A single alanine near the start of a helix marks this site on the target, a bacterial Sigma 54 modulation protein / S30EA ribosomal protein. In the starting design, all three CDR loops of a nanobody converged on that small residue, while CDR3 also ran along a neighbouring strand. Every structure and outcome here was computed, and none was measured.

Target sequence: MQVQLNTDNHISGTAKLAGYVENVVTEVLGRFGEKITRVEVHLSDQNSAVKFGEHDKRCVLEARLAGRQPVTVRDDAATLEHALEGAAEKMRTLLSRTLDRLEDPRGRVSMAGDQSGDAADDDLDEDE

Starting nanobody: EVQLAESGGGLVEPGGSLRLSCAASGRTSSIKDYGWGRQAPGKQRELVATISDRGSTYYVDSVKGRFTISRDNAKNTVYLQMNSLKPEDTAVYYCNALWNPGRNRYELSWGQGTQVTVSS

Predicted starting complex, target first:
């Protein structure tokens, strides 16, 4: 799972920030790592050092999935750390619902022992 | 893409010193920052030190005053001088490089790691 960091002009792209971002993303989303090819992280801040917005830091996460459309979430918070953590948790929840649901037709029925699958797989253009 | 290769790890007594080196290859002209992280068994990797393209440095509090990061841009190499080593410094040490494939876009690459063991 690759992680790319994108910042606006008010946030310095540093190894310290990028390392923190990578740690949060991999800790929160790591169980989807076989399905995620890339996570793009966009951090932004308002252009006013004295602005009192309680939620003026924003993190947008875009997860690029193998064979599927990308998924995007956003969180706004008082700090970059909180915005990143919030967005990562939203992505984890969304991916759980999206990806577990695709396995769930088999898993939901597996308490009954069914498999609805399909062979769709990785090679199809669509793999849903 | 940037590839990184660490060297210089080993076994050392408490109070001793080691110097780690890391050579970068690939798209080295795009490298902005270098850094070092470490991972002890059962723990998440933690940042240890960074050095920017302007020479600004950061150190985690537990190594301040004992470790020194430096870089040689002509050789695409970053170093970590580790002095006054303590048993709690025992970890696999990983080099990293922050490189910029485009404006305000950053990717962090990591090396394979080199073991540092501090024990009496």
């Amino acid at each position: 799972m690759q992680v790319q960091l994108n910042t606006d002009n008010h946030i310095s792209g540093t190894a310290k920030l990028a390392g923190y971002v990578e740690n949060v993303v991999t800790e929160v989303l790591g169980r989807f790592g076989e399905k995620i090819t890339r996570v793009e992280v966009h951090l932004s801040d308002q252009n006013s050092a004295v602005k009192f917005g309680e939620h003026d830091k924003r993190c947008v996460l875009e997860a690029r999935l193998a064979g599927r459309q990308p998924v995007t979430v956003r969180d706004d918070a008082a700090t970059l750390e909180h915005a990143l953590e919030g967005a990562a948790e939203k992505m984890r929840t969304l991916l759980s619902r999206t990806l577990d649901r695709l396995e769930d037709p088999r898993g939901r029925v597996s308490m009954a022992g069914d498999q609805s699958g399909d062979a769709a797989d990785d090679d199809l253009d669509e793999d849903e | 893409e940037v590839q990184l290769a660490e060297s210089g790890g080993g076994l050392v007594e408490p109070g001793g010193s080691l110097r780690l080196s890391c050579a970068a290859s690939g798209r080295t002209s795009s490298i902005k920052d270098y850094g070092w992280g470490r991972q002890a068994p059962g723990k998440q990797r933690e940042l240890v030190a960074t050095i920017s393209d302007r020479g600004s440095t950061y150190y985690v509090d537990s190594v301040k005053g004992r470790f020194t990061i430096s870089r040689d841009n002509a050789k695409n190499t970053v170093y970590l001088q580790m002095n006054s080593l303590k048993p709690e410094d025992t970890a696999v040490y990983y080099c990293n490089a922050l490189w910029n494939p485009g404006r305000n876009r950053y990717e962090l690459s990591w090396g394979q790691g080199t073991q540092v063991t501090v024990s009496s």

Numbering is sequential along each chain, with no antibody scheme applied. The alanine is target A15, and the strand spans target Q2 to T7. Each candidate changed the nanobody and was compared with the running best, initially the starting design.

## Candidate 1: Y106G+L108F

Y106G+L108F, both in CDR3, ranked far worse. Y106 had paired its backbone with target L5 and rested against target L5 and G13, while L108 touched target A18. The candidate had no reliable pose. Glycine removes the ring and loosens the backbone, and phenylalanine needs more room than leucine, so either could have been responsible.

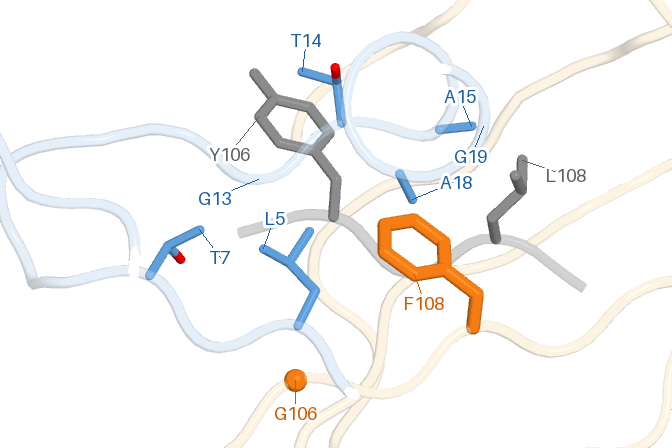
Y106G and L108F near target L5, G13 and A18, with old side chains gray, new ones orange and target residues blue. Here and below, any dashes link polar atoms that lie close in one sampled model; some don't hold up in repeat predictions, and the text doesn't count them.

## Candidate 2: D33S+R105Q

By the score, D33S+R105Q was far inferior. D33 in CDR1 had lain against target A15 and hydrogen-bonded to its backbone, whereas R105 in CDR3 only grazed the strand. No convincing complex emerged. Aspartate suits the exposed backbone amides at the start of a helix, and the shorter, neutral serine may have been a poor substitute.

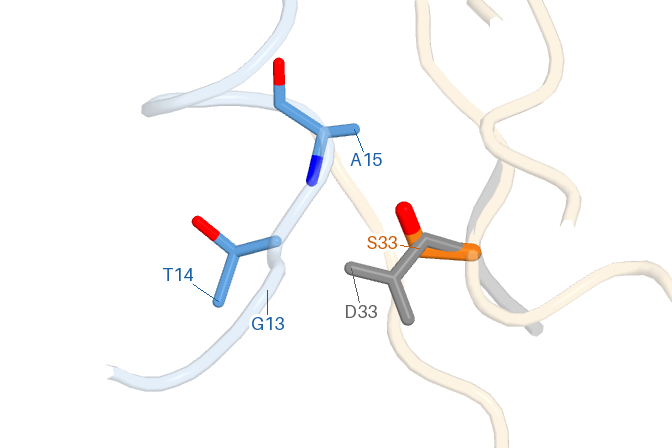
D33S beside target G13, T14 and A15, overlaid on the earlier design's pose.

## Candidate 3: N104G+E107R

The CDR3 pair N104G+E107R ranked far worse. N104 had paired backbones with target T7 and hydrogen-bonded to target N9. E107 had touched target Q4 and formed a salt bridge with target R38. The new pose was uncertain, but arginine would have brought like charges together, and glycine could have slackened the strand pairing.

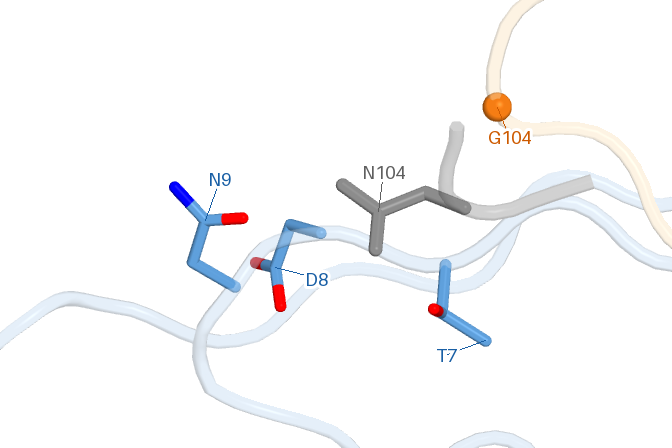
N104G near target T7, D8 and N9, overlaid on the earlier design's pose.

## Candidate 4: N104G+E107Q

N104G+E107Q was also far inferior by the score, again without a dependable pose. Neutral glutamine would not repel target R38, so repulsion could not explain both results. The shared glycine was a suspect, although both candidates also gave up the salt bridge.

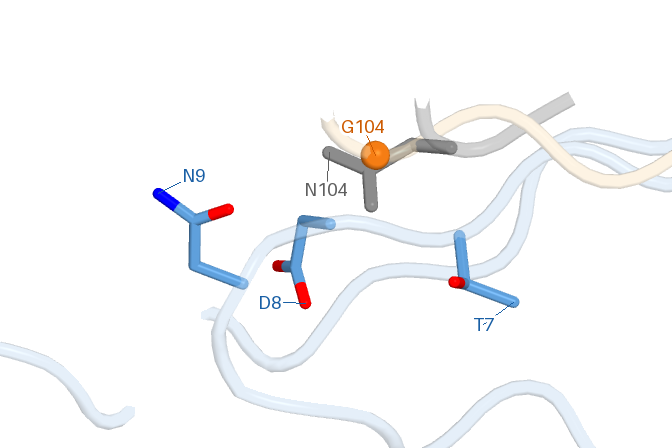
N104G beside target T7, D8 and N9.

## Candidate 5: Y58W+R105Q

Y58W+R105Q ranked better and became the running best. In CDR2, W58 lay against target K16 as tyrosine had, offering a broader ring to the lysine's hydrocarbon stem. Q105 settled onto target Q4, which arginine had only brushed. Nanobody E107 gained hydrogen bonds to target Q2 and Q4, and Y106 reached target T7. Either change could have driven the gain, but R105Q's presence here pointed to D33S as the likelier problem in candidate 2.

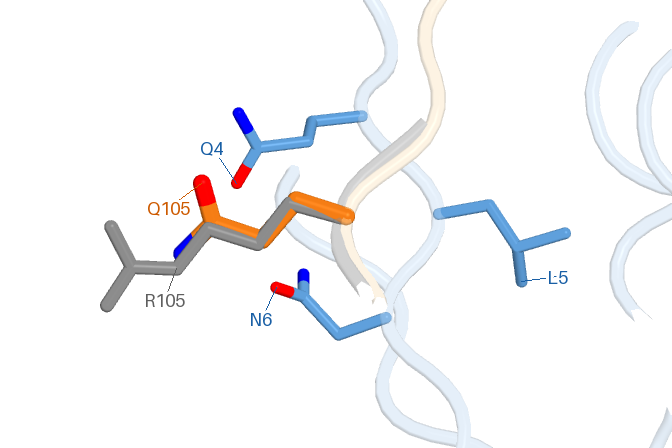
R105Q alongside target Q4, L5 and N6.

## Candidate 6: L98G+Y106N

L98G+Y106N ranked far below the running best. In CDR3, L98 had covered target T14 and A15, and Y106 had touched target L5, T7 and G13. The candidate could not be placed with confidence, plausibly because both changes stripped away nonpolar surface between strand and helix.

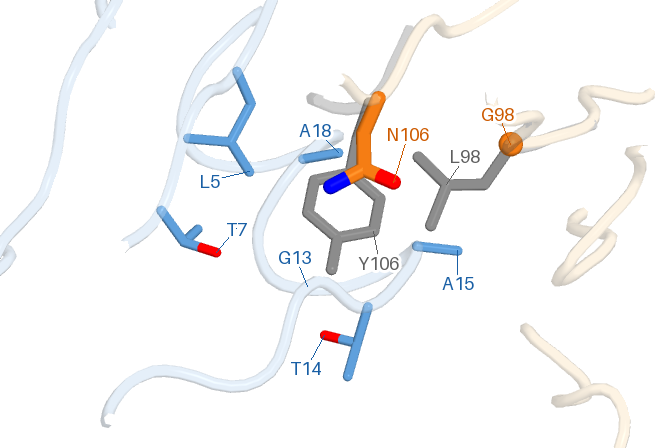
L98G and Y106N near target L5, G13, T14 and A15, overlaid on the earlier design's pose.

## Candidate 7: P101L+E107L

P101L+E107L, both in CDR3, was superior by the score and was carried forward as the running best. L101 pressed against target Q4, which proline had scarcely reached. L107 gave up glutamate's hydrogen bonds and salt bridge, lying instead against target Q2 and Q4. Nanobody Q105 switched to hydrogen bonding with target Q4, and T50 reached target K16. Covering the glutamines' hydrocarbon portions may have outweighed the lost polar contacts, and the salt bridge was evidently dispensable in this pairing.

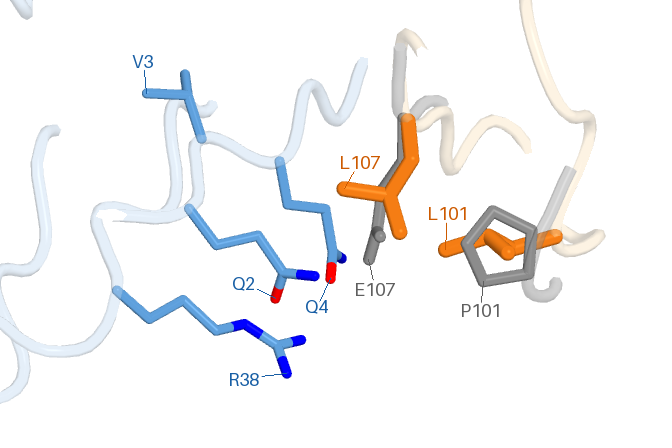
P101L and E107L with target Q2, Q4 and R38.

## Candidate 8: D33N+L108W

D33N+L108W ranked far worse, and no trustworthy pose was found. Asparagine kept aspartate's shape but removed the charge beside the backbone of target A15. Tryptophan put a much larger group where leucine had met target A18. The two effects could not be separated.

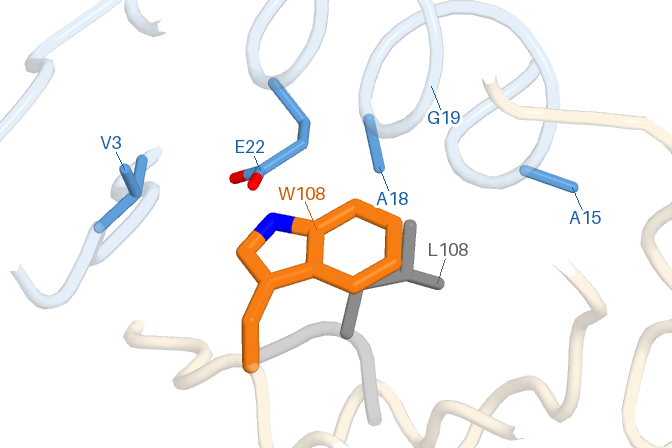
L108W among target V3, A15, A18, G19 and E22.

## Candidate 9: L98Y+L108M

The score put L98Y+L108M far below the running best. The leucines had rested on target T14, A15 and A18, and their replacements gave no clear binding arrangement. This stretch may prefer compact, branched side chains to a tall ring or a long, flexible chain.

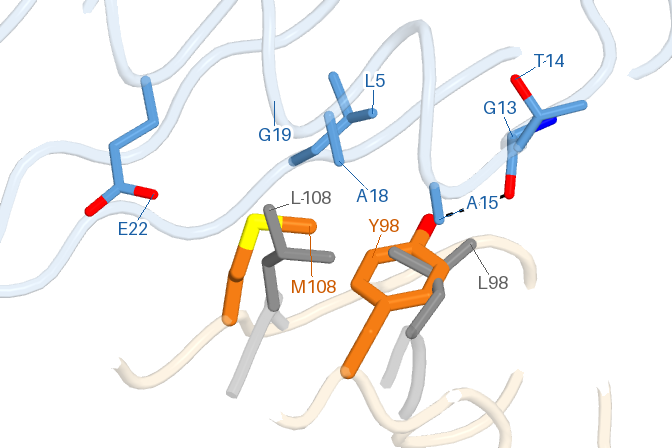
L98Y and L108M near target T14, A15 and A18.

## Candidate 10: Y34F+T50M

Y34F+T50M ranked worse. In CDR1, Y34 had grazed target A15, while F34 made no consistent contact. In CDR2, M50 kept threonine's contacts with target A15 and K16 and added target T14. The contacts did not explain the decline, and touching more of the target was no guarantee of improvement.

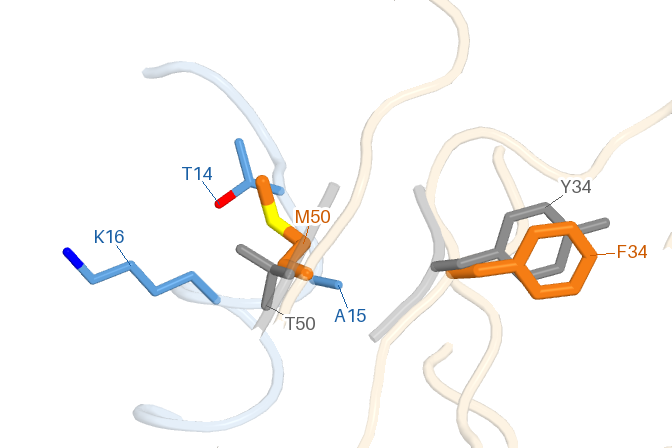
Y34F and T50M near target T14, A15 and K16.

## Candidate 11: K32R+Q105N

K32R+Q105N was inferior by the score. R32 in CDR1 preserved lysine's hydrogen bond to the backbone of target G13. The shorter N105 lost the bond to target Q4 and only skimmed target L5 and N6. Nanobody N104 gained hydrogen bonds along the strand, but Y106 slipped off target L5, suggesting a less favorable loop position.

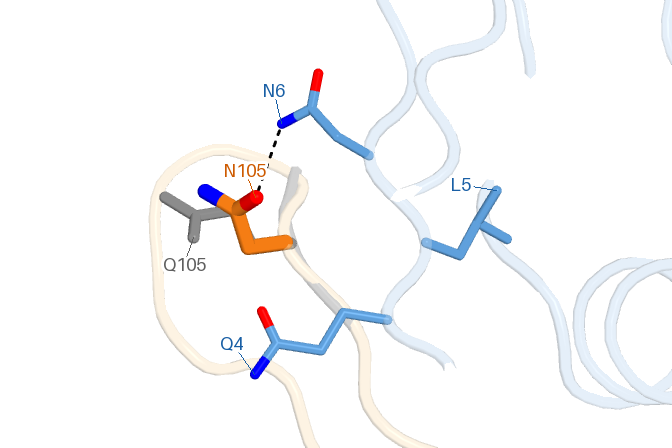
Q105N beside target Q4, L5 and N6.

## Candidate 12: N104D+Y106F

Though chemically modest, N104D+Y106F ranked far worse. F106 retained tyrosine's contacts. D104 kept its backbone pairing with target T7 but lost the packing there and the hydrogen bond to target N9, while nanobody Q105 released target Q4. A negative charge near target D8 may have been unwelcome, though the missing tyrosine hydroxyl could also have mattered.

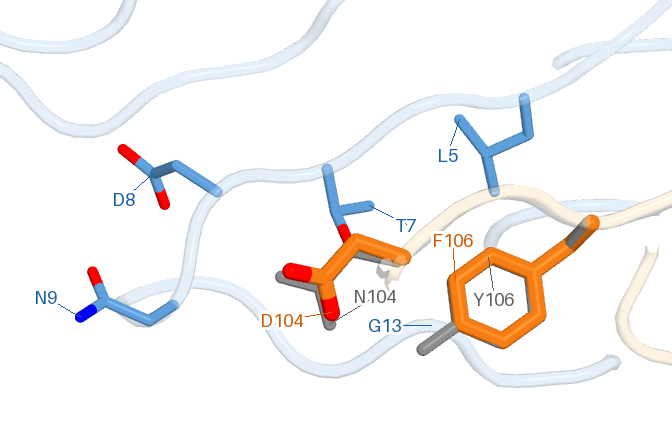
N104D and Y106F with target L5, T7, D8, N9 and G13.

## Candidate 13: K32E+Y34F

K32E+Y34F proved inferior by the score. Glutamate cannot donate a hydrogen bond as lysine does, and E32 lost the link to the backbone of target G13. F34 again made no lasting contact, so either change might have contributed.

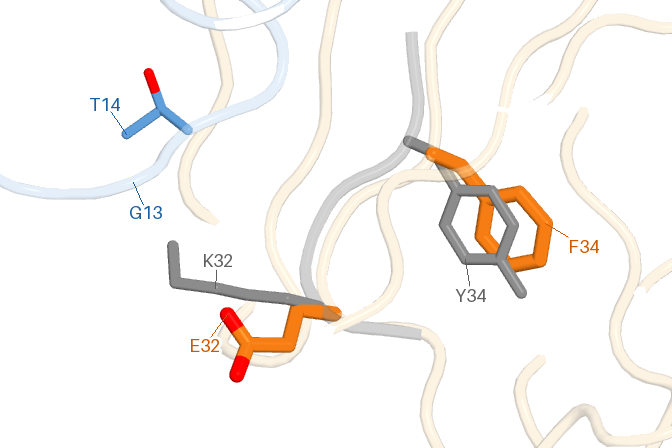
K32E and Y34F near target G13 and T14.

## Candidate 14: K32N+L108W

K32N+L108W ranked far worse. N32 lost hold of target G13. W108 spread from target A18 onto A15, G19 and E22, hydrogen-bonded to that glutamate and paired backbones with target V3. Meanwhile nanobody L98 left target A15 and T50 left target K16, so the large ring may have gained its contacts at the expense of others.

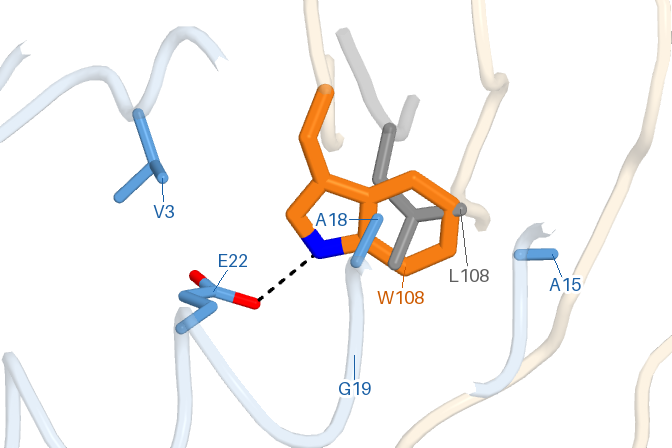
L108W with target V3, A15, A18, G19 and E22.

## Candidate 15: N104Y+L107Q

N104Y+L107Q ranked about level, leaving the running best in place. Y104 kept the backbone pairing with target T7 and replaced the hydrogen bond to target N9 with packing against target D8 and N9. Q107 touched target Q2 but no longer Q4. The ring's new contacts may have offset those losses.

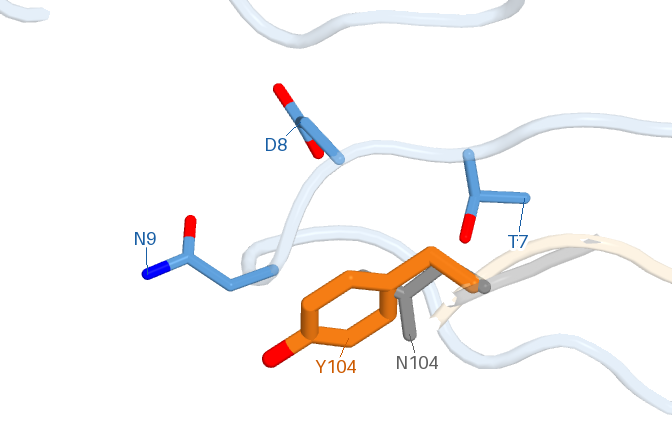
N104Y beside target T7, D8 and N9.

## Candidate 16: R103E+L107Q

By the score, R103E+L107Q was inferior. Position 103 in CDR3 had no stable target contact before or after. Q107 again lost leucine's contact with target Q4, and nanobody Q105 lost its hydrogen bond there. Thinner coverage of that glutamine was a plausible cause, this time with nothing gained in exchange.

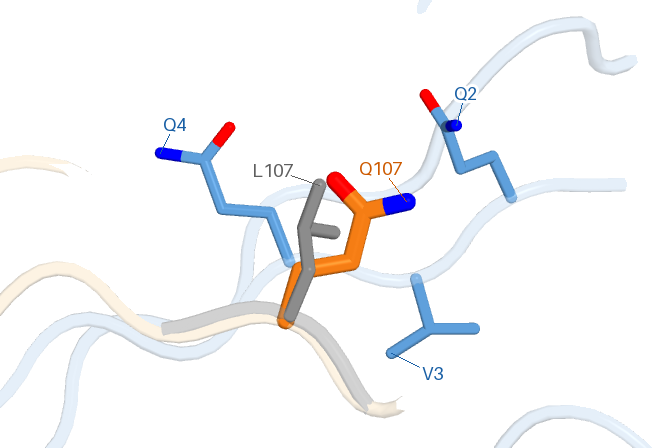
L107Q near target Q2, V3 and Q4.

## Candidate 17: L107G+L108I

L107G+L108I ranked worse. Glycine abandoned target Q2 and Q4, while I108 still touched target A18. In the nanobody framework, Q44 let go of target N23 as R45 gained a hydrogen bond to it. The uncovered strand offered the simplest explanation, though isoleucine's different branching could have contributed.

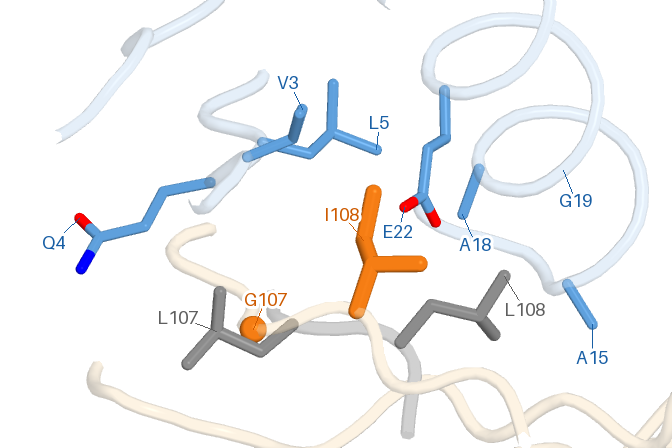
L107G and L108I near target V3, Q4, L5 and A18.

## Candidate 18: N100K+R103E

N100K+R103E was roughly equal to the running best by the score and was not kept. Neither CDR3 position held a steady target contact before or after. Nanobody Q105 lost its hydrogen bond to target Q4, suggesting that this bond was not essential. The result also made L107Q the likelier liability in candidate 16.

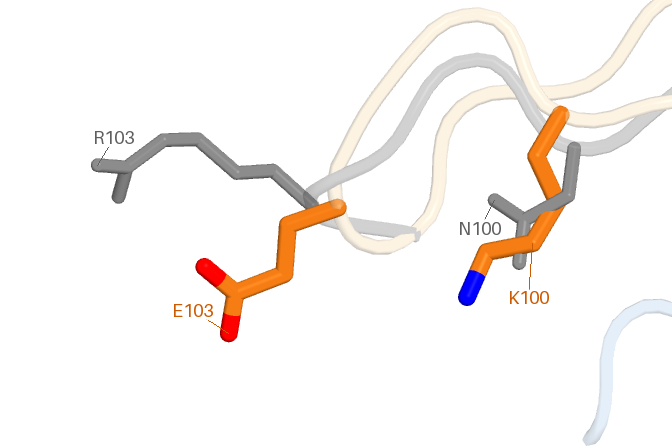
N100K and R103E, with no target residue close enough to be drawn.

## What this target wants

The overall best was candidate 7, carrying Y58W+R105Q+P101L+E107L. It ranked far better than the starting design, and its interface was predicted with confidence.

Final nanobody: EVQLAESGGGLVEPGGSLRLSCAASGRTSSIKDYGWGRQAPGKQRELVATISDRGSTWYVDSVKGRFTISRDNAKNTVYLQMNSLKPEDTAVYYCNALWNLGRNQYLLSWGQGTQVTVSS

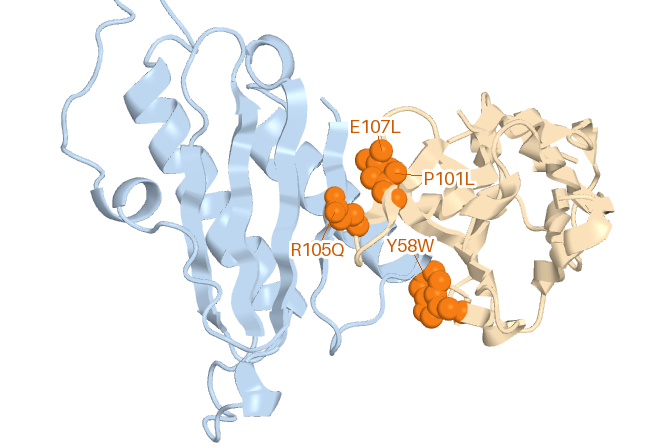
The whole final complex, with the target pale blue, the nanobody pale orange and side chains that differ from the start as orange spheres.

Because changes came in pairs, preferences at single positions remain inferences. Along the strand, the predictions favor CDR3 backbone pairing from N104 and Y106 to target T7 and L5, with leucines at 101 and 107 and glutamine at 105 gathered around target Q4. Position 106 appears to want its tyrosine, while 104 suits asparagine and may tolerate tyrosine.

Around the helix, they favor nanobody K32 and D33 bonding to the backbone of target G13 and A15, compact leucines at 98 and 108, and T50 and W58 against target K16. Framework Q44, R45 and W110 add hydrogen bonds to target N23 and E22.

The predictions argue against glycine at the CDR3 contact positions, a negative charge at 104, larger side chains at 98 or 108, and replacing D33 or Y34.